Side-chain changes in a minibinder against chemical-damaging agent resistance protein C

The starting design is an 87-residue minibinder that lays its second helix across chemical-damaging agent resistance protein C, with further contacts from the preceding loop and the third helix. All structures and outcomes here are computed, and none rests on a binding measurement.

Target sequence: MSINLSKGERINLSKEAPSLKNAGIGLGWDINVTDTGSAFDLDASIFMLGANGKIPNEKYFVFYNNSQSPDGSVKHEGDSRTGEGIGDDETIQVDLSKVDASVQEIVFVVTIHEAEQRKQNFGQVRNSFIRIYDNTTEKQIAKYELDEDASAETAIEFGKLYRKDGEWRFQAVGAGYKSGLQSFVDQYAA

Starting binder sequence: QLLGGPSPEEVREKYRKTVEKLSDSTDPEATRLLLRYSVLMREMDKEYRYQKEAGAKVVSDRYKELLEQAKEVNRQLEEVYRELAAQ

Early in the second helix, the binder's Leu35 and Val39 cover a hydrophobic patch formed by the target's Ile55, Phe61, Leu181, Val185 and Ala189. Farther along, the binder's Arg42 and Lys46 reach an acidic site at target Asp41 and Asp43. Each trial makes one mutation in the parent, meaning the best design so far, and is judged against it.

Trial 1 is Ser23Phe, and predicted binding is weaker than the parent's. The binder's loop serine only brushes target Asn57, Glu58 and Lys59, whereas phenylalanine rests against Lys59. A large, greasy ring may be a poor match for this polar stretch despite the added contact. The starting design remains the parent.

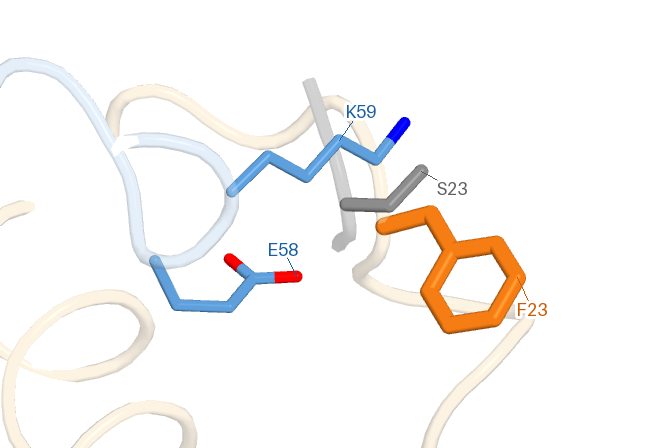
Ser23Phe beside target Glu58 and Lys59, with the old side chain in gray, the new one in orange and target residues in blue. Only one of the repeated predictions is pictured each time, with dashes for its possible hydrogen bonds; the text goes by what most predictions agree on, which may be fewer bonds.

With Tyr50Gln in trial 2, binding is expected to stay flat. The tyrosine, on the second helix, grazes target Arg118, while glutamine hydrogen-bonds to both Arg118 and Asp41 of the target. Binder Leu35 also picks up target Phe47. The new hydrogen bonds may do little more than replace bonds to water, and tyrosine stays.

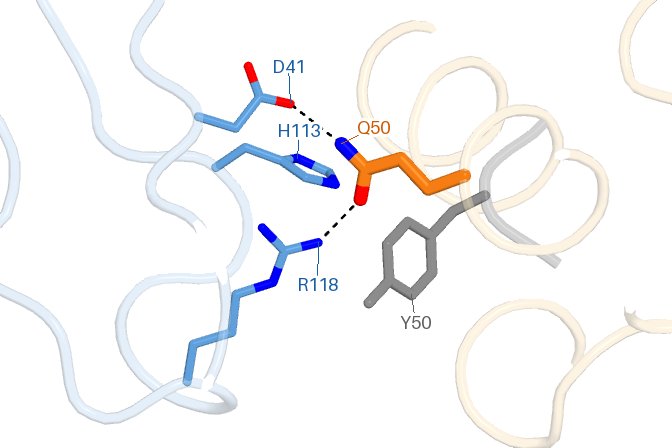
Tyr50Gln with target Asp41, His113 and Arg118.

Trial 3 introduces Ser38Lys, and the modelled binder engages the target as before. Like serine, lysine lies against target Phe61, and it adds a salt bridge to target Glu58 and hydrogen bonds to the backbone of both residues. However, binder Arg32 loses target Ala189 and binder Val39 loses Phe61, so gains and losses may cancel. The mutation is set aside.

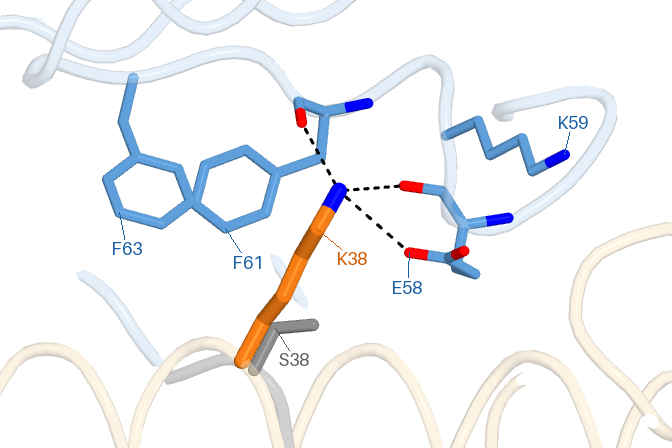
Ser38Lys with target Glu58, Lys59, Phe61 and Phe63.

In trial 4, the predicted outcome of Lys46Arg is a loss of binding. Arginine preserves the salt bridges to target Asp41 and Asp43 and the contact with His113, but gives up target Tyr64. One helical turn away, binder Arg42 loses its packing against target Tyr64 and Leu181. The broader guanidinium group may crowd its neighbour, and lysine is retained.

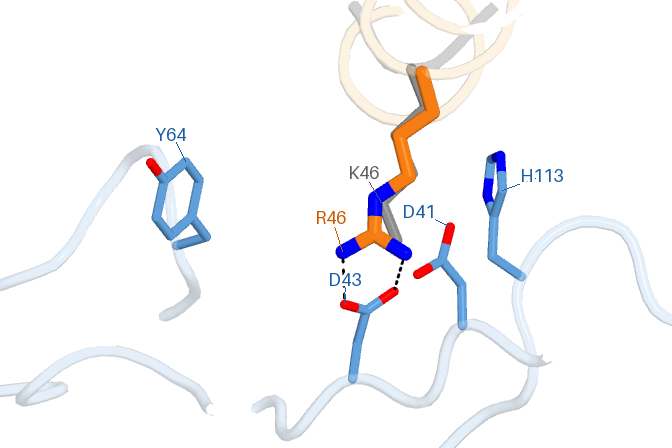
Lys46Arg with target Asp41, Asp43, Tyr64 and His113.

Once Leu35Lys is made in trial 5, the binder is predicted to grip far more loosely than the parent. Leucine nestles among target Ile55, Glu58, Phe61, Val185 and Ala189, but the lysine variant cannot be placed reliably on the target. The likely cause is the cost of stripping water from a charged group in a mostly hydrophobic site. The parent is unchanged.

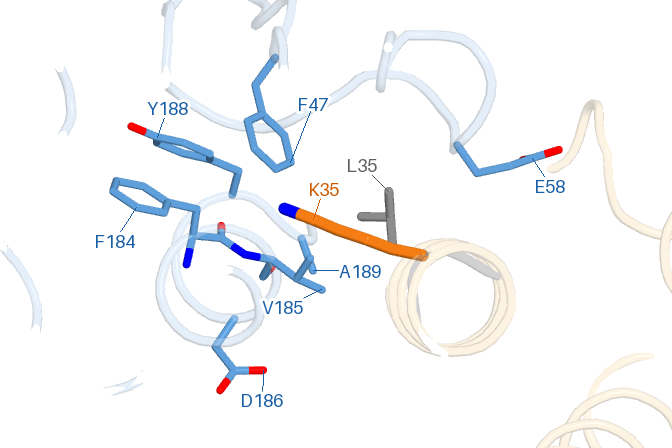
Leu35Lys laid onto the parent's pose, with nearby target residues including Phe47, Glu58, Val185 and Ala189.

Trial 6 makes Glu43Asp in the binder, and computed binding is stronger than the parent's. Glutamate only skims target His113, whereas aspartate settles against it, although binder Arg42 loses a hydrogen bond to target Ser45. Since the charge is the same, the shorter side chain probably fits better beside the histidine ring. This variant becomes the parent.

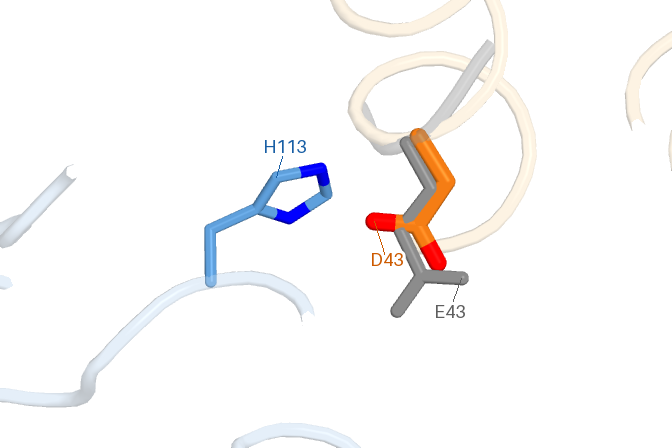
Binder Glu43Asp beside target His113.

When Leu35Ala is applied in trial 7, predicted binding goes up. Alanine loses target Ile55 and retains only glancing contact with leucine's other partners. Meanwhile, binder Thr31 gains packing against target Ile55 and Ala189, while binder Arg32 and Ser38 let go of target Ala189 and Phe61, respectively. A small nonpolar side chain may let the helix seat more comfortably, even though it touches less itself. Leu35Ala is carried forward with Glu43Asp.

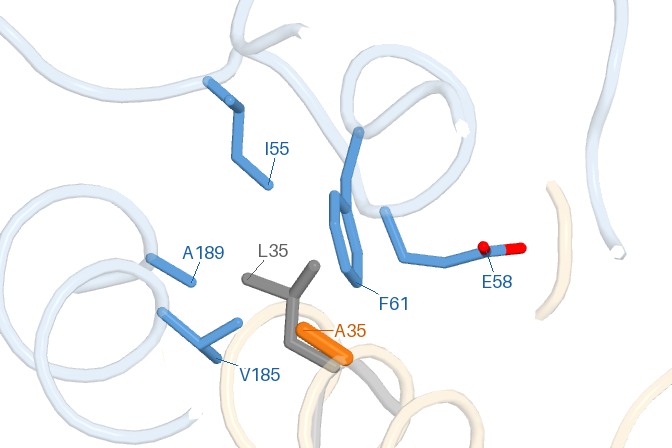
Leu35Ala with target Ile55, Glu58, Phe61, Val185 and Ala189.

Trial 8 brings Asp24Gly, and the modelled binder now binds more readily. The loop aspartate's salt bridge to target Lys59 gives way to a hydrogen bond from the glycine backbone to target Glu58, and binder Ser23 also gains a hydrogen bond to Glu58. Glycine allows backbone angles that other residues disfavor, which may help the loop turn toward that glutamate. Asp24Gly joins the parent.

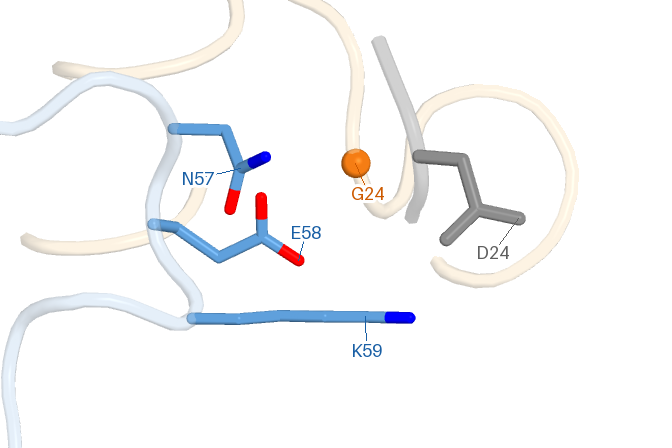
Asp24Gly with target Asn57, Glu58 and Lys59.

The computed result of Glu29Ala in trial 9 is no real change in binding. The position lies early in the second helix, and neither side chain makes lasting contact with the target, which probably explains the indifference. The parent keeps glutamate.

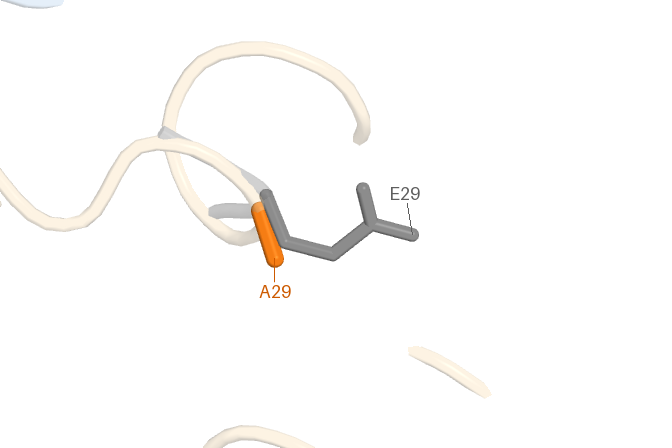
Glu29Ala, with no target residue near enough to be drawn.

With Ala35Arg in trial 10, the binder is expected to hold the target far more loosely than the parent does. Alanine sits lightly on the hydrophobic patch, while arginine leaves no dependable bound arrangement to inspect. As with lysine, a long, charged side chain seems not to be accommodated here, even with target Glu58 nearby. Alanine stays.

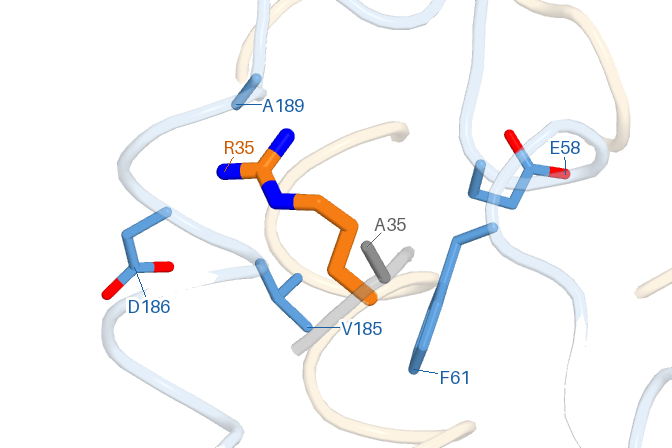
Ala35Arg with target Glu58, Phe61, Val185, Asp186 and Ala189.

Trial 11 is Ser25Glu, and predicted binding is level with the parent's. Both side chains at this loop position merely skirt target Pro56, Asn57 and Glu58. The added charge finds no partner, and the mutation is not kept.

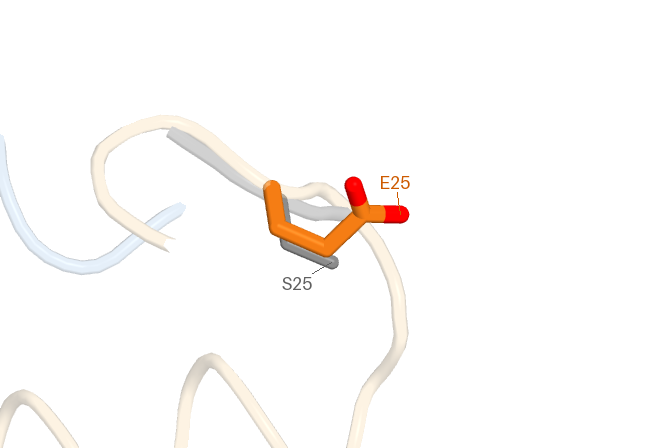
Ser25Glu, with no target residue within drawing range.

If Val39Leu is applied, as in trial 12, computed binding stays flat. Valine meets target Phe61 and Leu181, while leucine keeps Leu181 and trades Phe61 for Gln182. Binder Arg42 gains packing against target Asn65 and a hydrogen bond to His113, and binder Asp45 hydrogen-bonds to Asn65. These additions bring no evident benefit, and the contacts do not show why. Valine is retained.

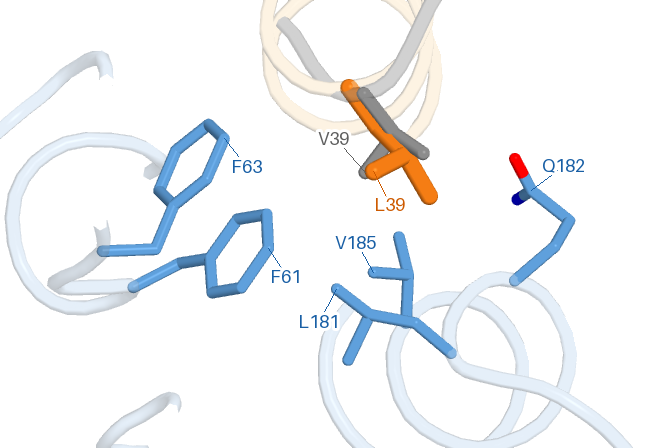
Val39Leu with target Phe61, Phe63, Leu181, Gln182 and Val185.

Trial 13 introduces Lys46Leu, and the binder is predicted to bind as before. Leucine forfeits the salt bridges to target Asp41 and Asp43 but still leans on target His113. Those bridges may barely repay the cost of removing water from the charges. Together with the arginine result, this suggests that fit matters more than charge here. The parent keeps lysine.

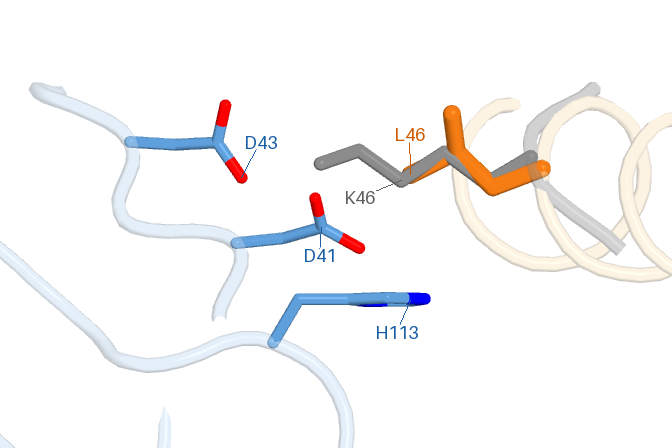
Lys46Leu with target Asp41, Asp43 and His113.

In trial 14, the expected outcome of Thr26Asn is essentially unchanged binding. Either small polar residue in this loop makes only faint contact with target Pro56, so there seems little to gain or lose. Threonine stays.

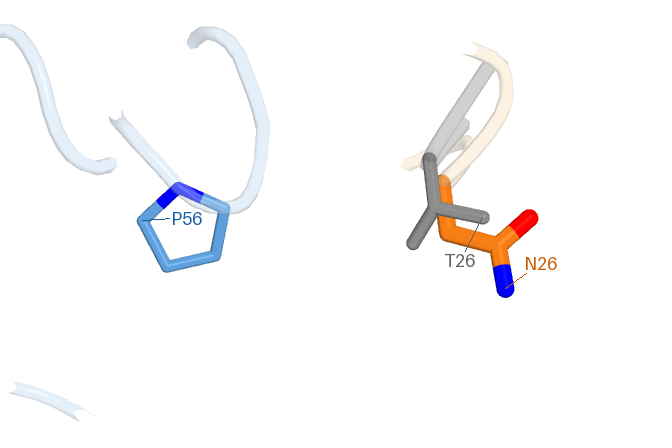
Thr26Asn beside target Pro56.

Once Arg36Val is made in trial 15, the modelled grip is about as tight as the parent's. Arginine lies against target Gln182, whereas the valine variant reaches that residue through a backbone hydrogen bond. The long, charged side chain appears dispensable, but the mutation offers no advantage and is not adopted.

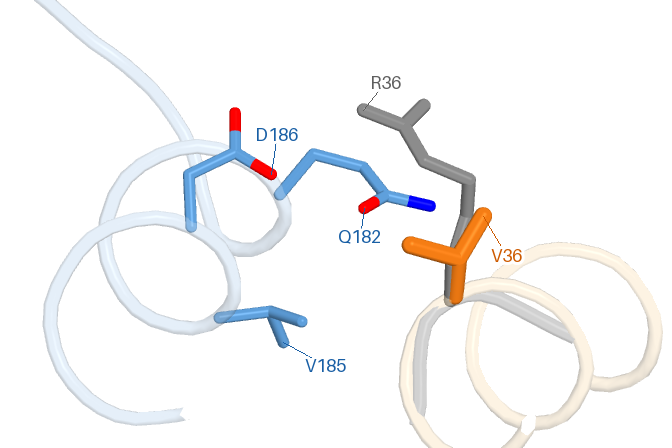
Arg36Val with target Gln182, Val185 and Asp186.

The best design overall is Asp24Gly/Leu35Ala/Glu43Asp, from trial 8. It is predicted to bind far better than the starting design, and its interface is modelled with confidence.

Final binder sequence: QLLGGPSPEEVREKYRKTVEKLSGSTDPEATRLLARYSVLMRDMDKEYRYQKEAGAKVVSDRYKELLEQAKEVNRQLEEVYRELAAQ

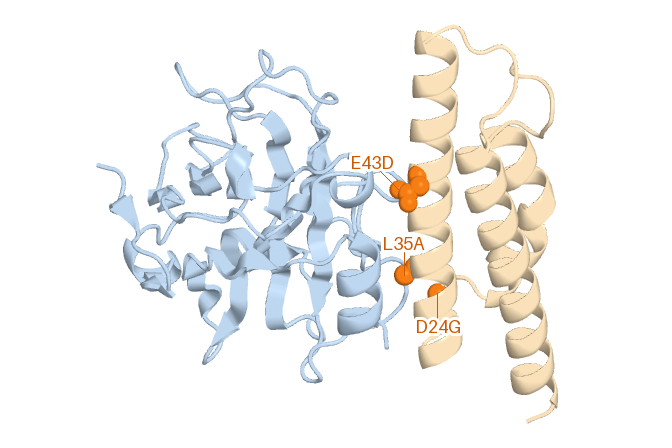
The whole final complex, with the target in pale blue, the binder in pale orange and the side chains that differ from the start as orange spheres.

For this target, the predictions favor a helix that meets the hydrophobic patch with modestly sized side chains. Binder position 35 is the most sensitive of those tried, preferring alanine to leucine and strongly disfavoring lysine and arginine. On either side, binder Thr31 rests on target Ile55 and Asn57, and position 39 accepts valine or leucine against target Leu181. In the binder's loop, the predictions favor glycine at 24 and serine over phenylalanine at 23, with both preferred residues hydrogen-bonding to target Glu58.

At the polar end, the predictions favor a short aspartate at binder position 43 against target His113, and lysine or leucine rather than arginine at 46. Binder Arg42 and Arg62 form salt bridges with target Asp43 and Glu114, respectively, though no trial tests their worth. Binder positions 25, 26, 29, 36, 38 and 50 each tolerate the one substitution tried. Overall, predicted binding appears to reward a comfortable fit more than extra bulk or additional salt bridges.